# Substitutions in a minibinder against a ParB-like nuclease

The target was a ParB-like nuclease from Paraburkholderia.

Target sequence: MKPAMLWLPLILLRPTQITVGLIYVAVKIDIMRRMEDGARKRFMEKHAIKCARAADGSLHIVDHHHWARAWHDCGIEKVPVEIVAHLPTDCSNGIRAALAERSWLHPYDEFGRRRDASELPVTVGLMRDDPYQSLAALTRRAGAYRKAHATCSSFIWTDFIRGAVQLEGSDTVAFTSALLASIKAARSDAARALPGFIGNRDQ

Starting binder: SSSGFSSAALKKLIVITDFVAKYPSLFNKKLSKEDRKKAVKIIMDEYMKIQKGRIKLSDEELKAIAELVRKALNSN

Backbone model:
């Protein structure tokens, strides 16, 4: 049996990470705005927000945080949700432990520093900006590395790029220069152990 | 409440990612900071000439931009 597609209020979905890349979110918003209204619902269903449901009924995002934030910023109130797991019932600490056991809990701030899980935002709109997540996502879009199967692969690439690339400002030129440096770093031997590494060969 | 980047700036970022995906050999070696600025400027300027509101450029448009970048970086 396939799980039913649910259209739920976005405000009910609880993030499992502190940050998103707001520049990459803005790219996703631009994609949505270029789409004709008739195609928009079908497109959203292809990117349904994957959630784990705890026994207290709470919904915890385990995939597509950037789409969730993009839809929030578009003013979309209900979003398609797919329930992919059920968590034990005990309490908020038990929920956090269950998420962490499955590698679905990423309580790292915008500087890449570990925080207490109580600092996770309660709603998607409260997620903070980490520009290195945007660099990692756009580096993958540029074909510098392949999407890997592991749930944590995007964070592994984000951490690598944070250590390899200095972002020297907040303007478009600074970010674009950092993106080109990130593409080179992702293809370099320093990244060879990372999931989805391609190197300097054919795309 | 978003990135602070304009729609035009976001389109330029998408053009740059599409360009690199098509012509990765231009970015296989370390580019100096100055060469990266040159590449960004050329891609941005050419995007303004061929923009039709699309995020993705055609293969022909990407090829033309790649030739301009090669010429500027090689200083012919």
């Amino acid at each position: 049996m396939k799980p039913a597609m649910l259209w739920l209020p976005l405000i009910l979905l609880r993030p499992t990470q502190i940050t998103v890349g707001l520049i990459y979110v803005a790219v996703k918003i631009d994609i949505m705005r270029r789409m004709e209204d008739g195609a928009r619902k079908r497109f959203m269903e292809k990117h349904a927000i994957k959630c784990a449901r705890a026994a207290d009924g709470s919904l915890h995002i385990v995939d597509h945080h950037h789409w969730a934030r993009a839809w929030h910023d578009c003013g979309i109130e209900k979003v398609p949700v797919e329930i992919v797991a059920h968590l034990p019932t005990d309490c908020s600490n038990g929920i956090r432990a269950a998420l962490a056991e499955r590698s679905w809990l990423h309580p790292y701030d915008e500087f890449g520093r570990r925080r207490d899980a109580s600092e996770l935002p309660v709603t998607v709109g409260l997620m903070r900006d980490d520009p290195y997540q945007s660099l990692a996502a756009l580096t993958r879009r540029a074909g510098a590395y392949r999407k890997a199967h592991a749930t944590c692969s995007s964070f592994i690439w984000t951490d690598f790029i944070r250590g390899a690339v200095q972002l020297e400002g907040s303007d478009t030129v600074a970010f674009t220069s950092a993106l080109l440096a990130s593409i080179k770093a992702a293809r370099s031997d320093a990244a060879r152990a990372l999931p989805g590494f391609i190197g300097n060969r054919d795309q | 409440s978003s990135s602070g980047f304009s729609s035009a700036a976001l389109k330029k970022l998408i053009v740059i990612t599409d360009f690199v995906a098509k012509y990765p050999s231009l970015f296989n070696k370390k580019l100096s900071k100055e060469d990266r600025k040159k590449a960004v400027k050329i891609i941005m300027d050419e995007y303004m000439k061929i923009q039709k509101g699309r995020i993705k450029l055609s293969d022909e448009e990407l090829k033309a931009i790649a030739e301009l970048v090669r010429k500027a970086l090689n200083s012919n």

All structures and binding effects here were computed, and would still need confirming at the bench.

## Candidate 1: p.Leu13Asn + p.Lys33Tyr

Binder Leu13, in helix 1, rested against target Phe175, while Lys33 in helix 2 formed a salt bridge with target Glu168. The candidate ranked worse than the starting design, which remained the current lead. It could not be placed reliably, perhaps because it gave up both hydrophobic packing and a charge pair.

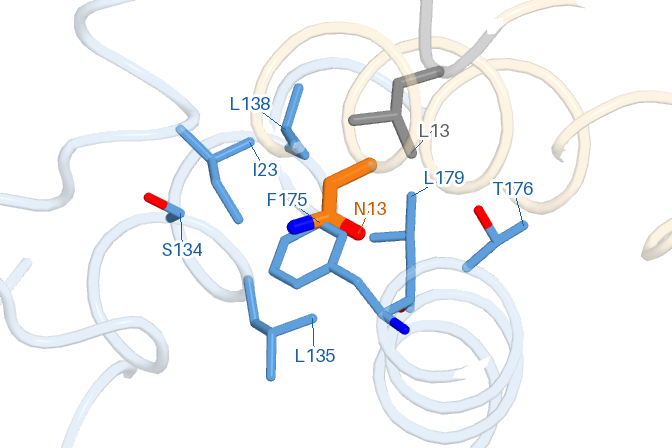
Here p.Leu13Asn (old side chain gray, new orange) is overlaid on the earlier pose near target Ile23, Leu138 and Phe175 (blue). Only one of the repeated predictions is pictured each time, with dashes for its possible hydrogen bonds; the text follows the consensus of the predictions, so the two can differ.

## Candidate 2: p.Ala21Asp + p.Lys33Asn

In helix 1, binder Ala21 touched target Ala142, and Lys33 paired with target Glu168. Predicted binding was weaker. No dependable pose emerged; either the carboxylate beside a nonpolar residue or the missing salt bridge could have been responsible.

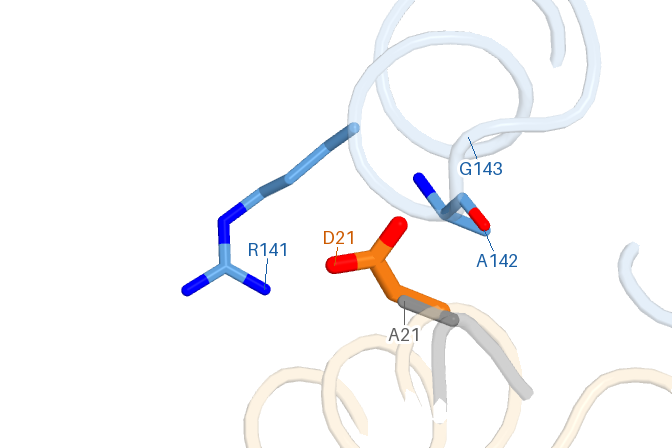
The p.Ala21Asp site is shown with target Arg141, Ala142 and Gly143.

## Candidate 3: p.Val20Glu + p.Phe27Asp

Binder Val20, in helix 1, contacted target Ala142 and Ile183, and the loop residue Phe27 lay against target Leu180. The pair was computed to be unfavorable. Its placement was uncertain, but acidic groups would probably shed water against this hydrophobic patch for little return.

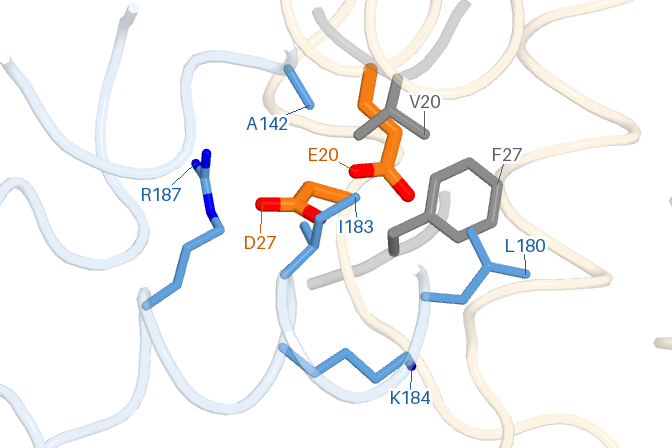
Both p.Val20Glu and p.Phe27Asp are overlaid on the earlier pose near target Ala142, Leu180 and Ile183.

## Candidate 4: p.Leu10Lys

Leu10, in the binder's first helix, packed against target Ala26. Lysine was inferior by the score. The binding mode was unresolved, though a charged side chain plausibly suited this nonpolar spot less well.

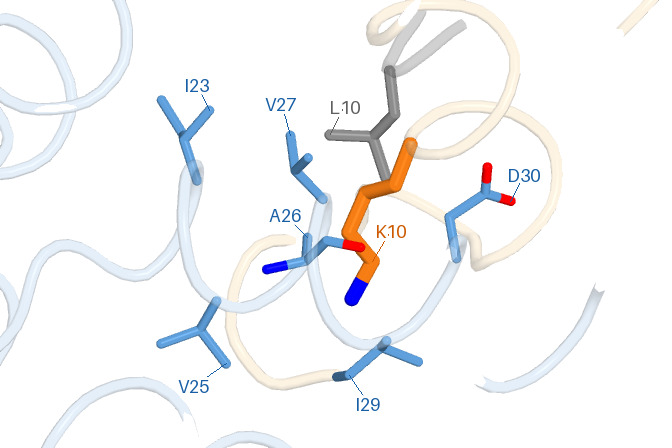
An overlay on the earlier pose shows p.Leu10Lys near target Ile23, Ala26 and Asp30.

## Candidate 5: p.Gly53Trp

Gly53 sat in a binder loop without lasting target contact. The candidate ranked worse and had no trustworthy pose. Glycine allows backbone angles that tryptophan disfavors, so the loop itself may have suffered.

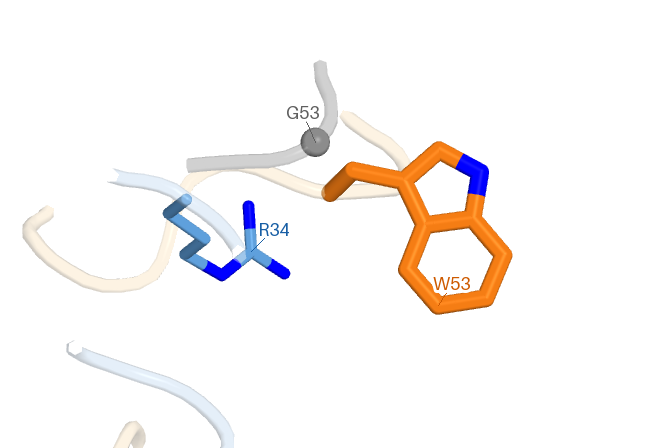
The p.Gly53Trp variant is laid onto the earlier pose, with target Arg34 drawn.

## Candidate 6: p.Met44Tyr + p.Leu68Met

Neither binder Met44 (helix 2) nor Leu68 (helix 3) consistently touched the target. Predicted binding was far stronger, and this became the current lead. The new residues made no stable target contacts either, leaving the gain unexplained. Better packing among the binder's helices was one possibility, but neither substitution was tested alone.

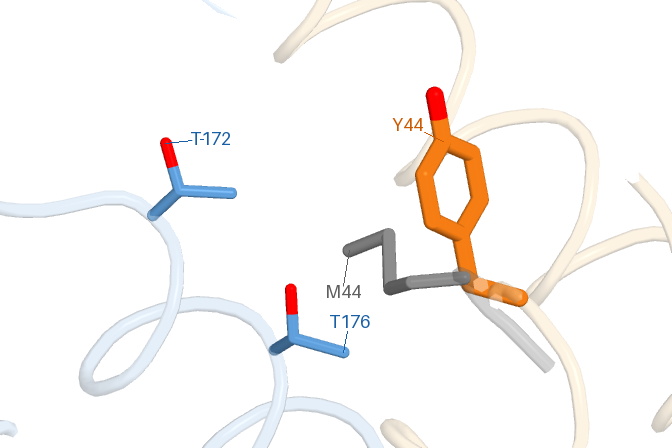
The p.Met44Tyr site appears with target Thr172 and Thr176.

## Candidate 7: p.Ala21Phe + p.Arg36Lys

Binder Ala21 touched target Ala142. Arg36, in helix 2, hydrogen-bonded to target Ser177, including its backbone, and lay against target Leu180 and Ala181. This candidate ranked far worse than the current lead. With no reliable pose, crowding by phenylalanine and loss of arginine's hydrogen bonds were only plausible causes.

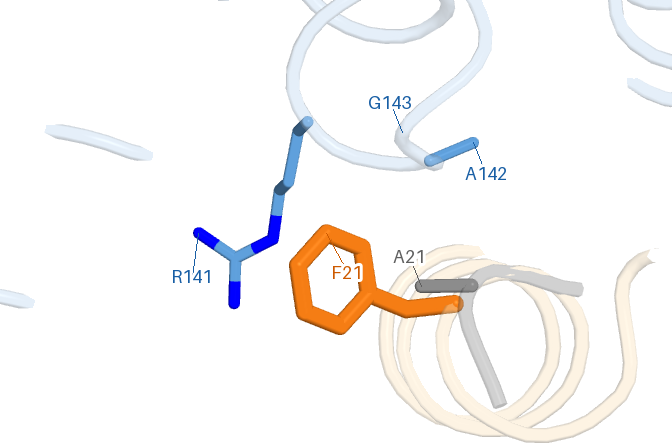
Overlaid on the earlier pose, p.Ala21Phe is shown with target Arg141, Ala142 and Gly143.

## Candidate 8: p.Ser3Thr + p.Arg36Leu

Ser3, in the binder's N-terminal loop, touched target Ile23, while Arg36 engaged target Ser177, Leu180 and Ala181. The pair was superior by the score and became the current lead.

Thr3 reached target Leu22 as well as Ile23, and Leu36 packed against target Val173 and Ser177. The pose shifted, bringing binder Phe5, Lys12 and Leu13 against target Ser170, Thr172 and Ile23, respectively. Binder Ser2 lost its hydrogen bond to target Asp73, and binder Ala9 and Thr17 parted from target Thr172 and Arg141. The new packing may have outweighed these losses, though neither substitution could be credited separately.

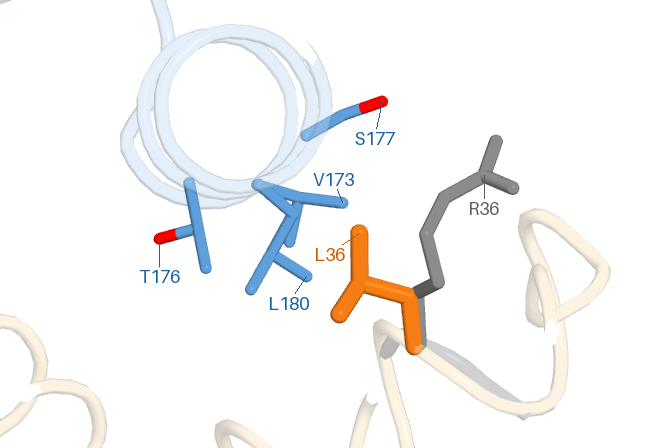
With the old binder laid onto the new pose, p.Arg36Leu appears beside target Val173, Thr176, Ser177 and Leu180.

## Candidate 9: p.Ala21Asp

Binder Ala21 still met target Ala142. On its own, aspartate was computed to be highly unfavorable. Asp21 kept that contact, suggesting that the trouble lay in holding a larger, charged group against a nonpolar surface.

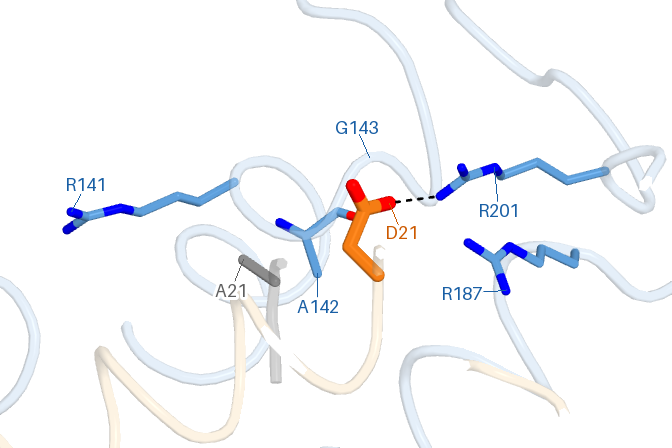
Target Arg141, Ala142, Arg187 and Arg201 are drawn around p.Ala21Asp.

## Candidate 10: p.Ser1Thr + p.Ala21Gln

Binder Ser1 only grazed target Leu22, Arg69 and Met127, and Ala21 sat against target Ala142. Predicted binding weakened. Thr1 had no persistent partner, while Gln21 stayed on target Ala142. Binder Thr17 gained target Arg141 and Ala142, but binder Leu13, Ile14 and Ile16 lost target Ile23, Ala26 and Thr176, respectively. The longer glutamine may have nudged helix 1.

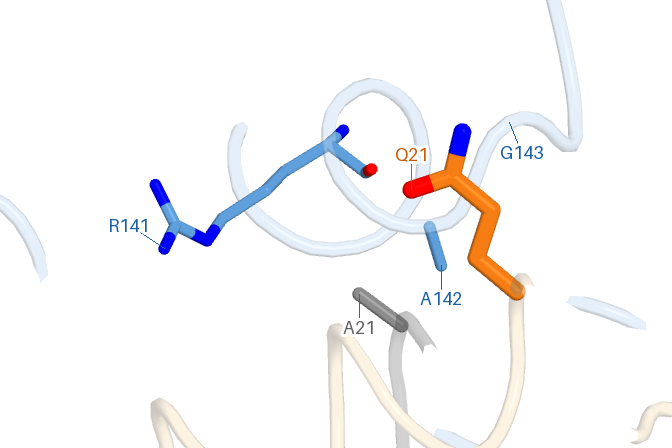
The p.Ala21Gln site is shown beside target Arg141, Ala142 and Gly143.

## Candidate 11: p.Lys12His + p.Ile16Arg

Binder Lys12 and Ile16, a turn apart in helix 1, rested on target Thr172 and Thr176. The result was far inferior by the score, with no convincing placement. Arginine may have been too long and polar for isoleucine's site, although histidine could also have contributed.

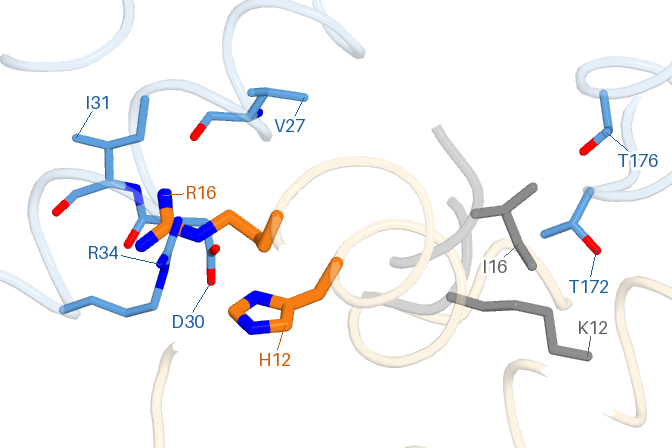
The earlier pose carries overlays of p.Lys12His + p.Ile16Arg, with target Asp30, Arg34, Thr172 and Thr176.

## Candidate 12: p.Lys37Leu

Lys37, in the binder's second helix, touched target Val173. Leucine ranked far worse. It preserved that contact, but binder Lys12 lost target Thr172 and binder Ile14 lost target Ala26. Lysine may have suited the site because its carbon chain could pack while its charged tip stayed in water.

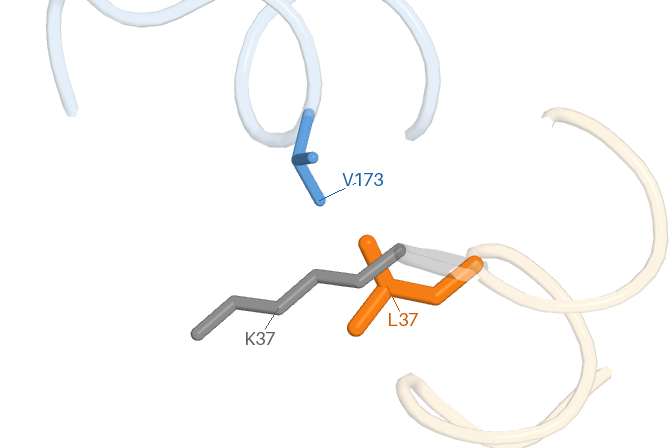
Target Val173 is drawn next to p.Lys37Leu.

## Candidate 13: p.Ser1Met + p.Phe19Ile

Binder Ser1 brushed target Leu22, Arg69 and Met127, whereas Phe19 in helix 1 had no regular target partner. The combination was computed to be unfavorable. Neither new residue held on to the target. Binder Phe5 traded target Ser170 for Phe175 and binder Val20 gained target Ile183, while binder Lys12 and Leu13 lost target Thr172 and Ile23. Removing the aromatic ring may have altered how helix 1 sat.

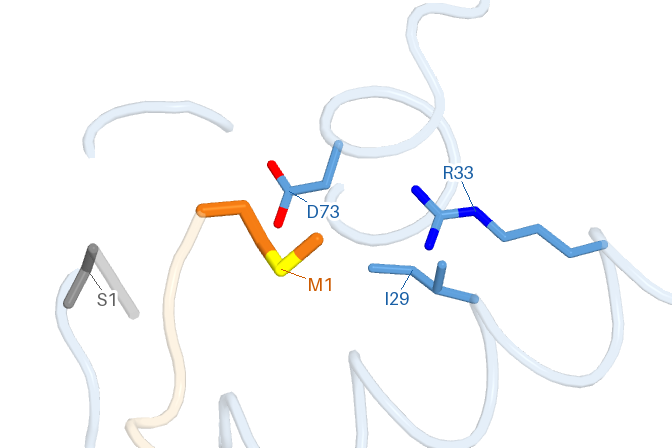
With the old binder laid onto the new pose, p.Ser1Met appears with target Ile29, Arg33 and Asp73.

## Candidate 14: p.Thr3His + p.Lys37Val

Binder Thr3 lay against target Leu22 and Ile23, and Lys37 against target Val173. The candidate ranked worse. His3 touched target Ile23 and Ala26, and Val37 retained target Val173. Binder Phe5 and Thr17 gained target Phe175 and Arg141, but binder Leu13 lost target Ile23 and Thr172, and binder Ile14 lost target Ala26. Looser packing midway along helix 1 was a possible cause.

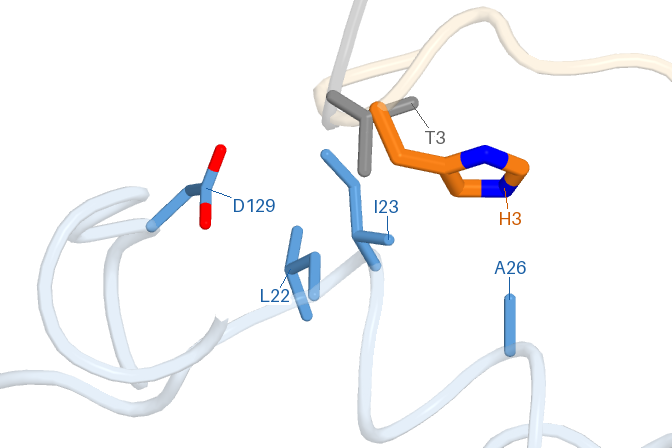
The p.Thr3His site appears with target Leu22, Ile23, Ala26 and Asp129.

## Candidate 15: p.Thr17Ser

In helix 1, binder Thr17 contacted target Leu138 and Leu179. Serine gave stronger predicted binding, making this the current lead. Ser17 kept only target Leu138, so added contact was not the explanation. Dropping a methyl group may have eased crowding while preserving the hydroxyl.

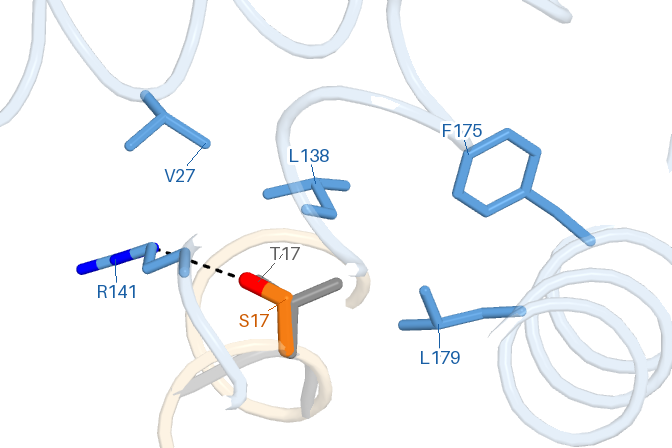
Target Leu138, Arg141, Phe175 and Leu179 are drawn around p.Thr17Ser.

## Candidate 16: p.Ile14Leu

Binder Ile14, also in helix 1, met target Ala26, Val27 and Asp30. Its isomer was inferior by the score. Leu14 touched the same residues, so the contacts offered no explanation; isoleucine's branching may simply have fitted better.

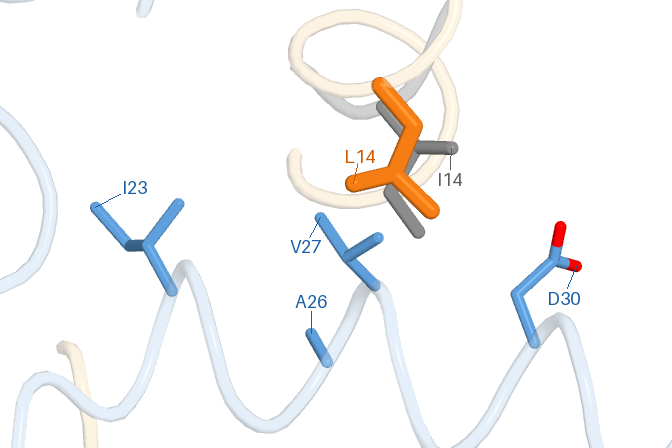
The p.Ile14Leu site is shown with target Ile23, Ala26, Val27 and Asp30.

## Candidate 17: p.Thr3Phe

Binder Thr3 still rested on target Leu22 and Ile23. With phenylalanine, predicted binding was weaker. Phe3 made no lasting target contact, which suggested that the ring was too bulky to settle there despite the hydrophobic surface.

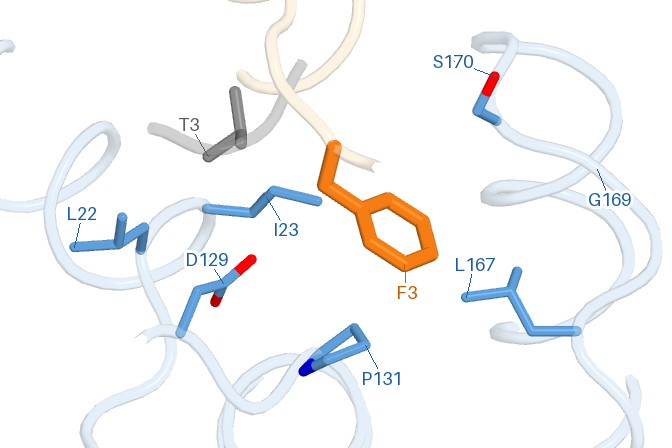
Target Leu22, Ile23, Asp129 and Pro131 are drawn with p.Thr3Phe.

## Candidate 18: p.Phe19Leu

Binder Phe19 did not consistently touch the target. The leucine candidate ranked far worse. Leu19 likewise lacked a target partner, and although binder Val20 gained target Ile183, binder Lys11 lost its salt bridge to target Asp30. Binder Phe5 and Leu13 also lost target Ser170 and Ile23, as in candidate 13. The ring probably supported the interface indirectly, through the binder's fold.

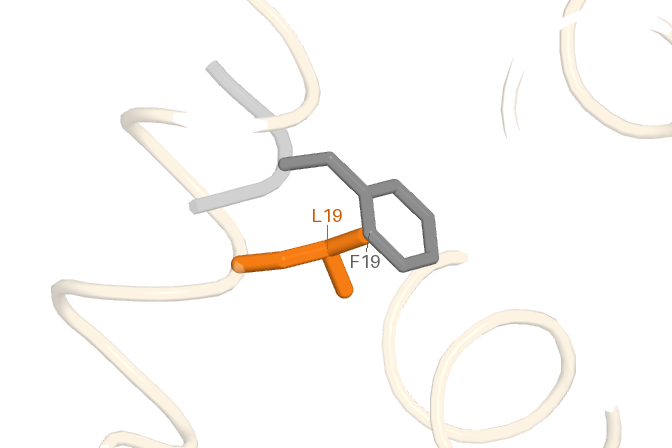
The p.Phe19Leu site is shown with no target residue near enough to draw.

## The design with p.Ser3Thr + p.Thr17Ser + p.Arg36Leu + p.Met44Tyr + p.Leu68Met

Candidate 15, which inherited the substitutions of candidates 6 and 8, was the best overall. It ranked far better than the start, and its interface was predicted with confidence.

Final binder: SSTGFSSAALKKLIVISDFVAKYPSLFNKKLSKEDLKKAVKIIYDEYMKIQKGRIKLSDEELKAIAEMVRKALNSN

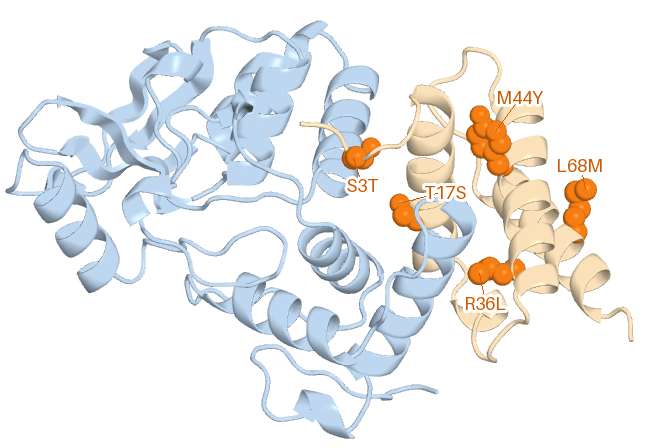
The whole complex shows the target in pale blue and the binder in pale orange, with substituted side chains as orange spheres.

## What the predictions favored

Helix 1 carried most of the modelled interface through nonpolar side chains. Binder Leu10 and Ile14 covered the area around target Ala26, and binder Leu13 spanned target Ile23, Thr172 and Phe175. Binder Ile16, Val20 and Ala21 met target Thr176, Leu180 and Ala142, respectively. Salt bridges joined binder Lys11 and Asp18 to target Asp30 and Arg141, while binder Phe5, Phe27, Leu36, Lys37 and Val40 lined the target stretch from Ser170 to Leu180.

Within the binder, the predictions favored small side chains at positions 3 (threonine), 17 (serine) and 21 (alanine), along with isoleucine at 14 and lysine at 37. Thr3 and Leu36 were favored as a pair, as were Tyr44 and Met68. Phe19 and Gly53 were best retained despite lacking steady target contacts. The changes to avoid were new charges on the nonpolar face, extra bulk at 3 or 21, and a purely hydrophobic residue at 37.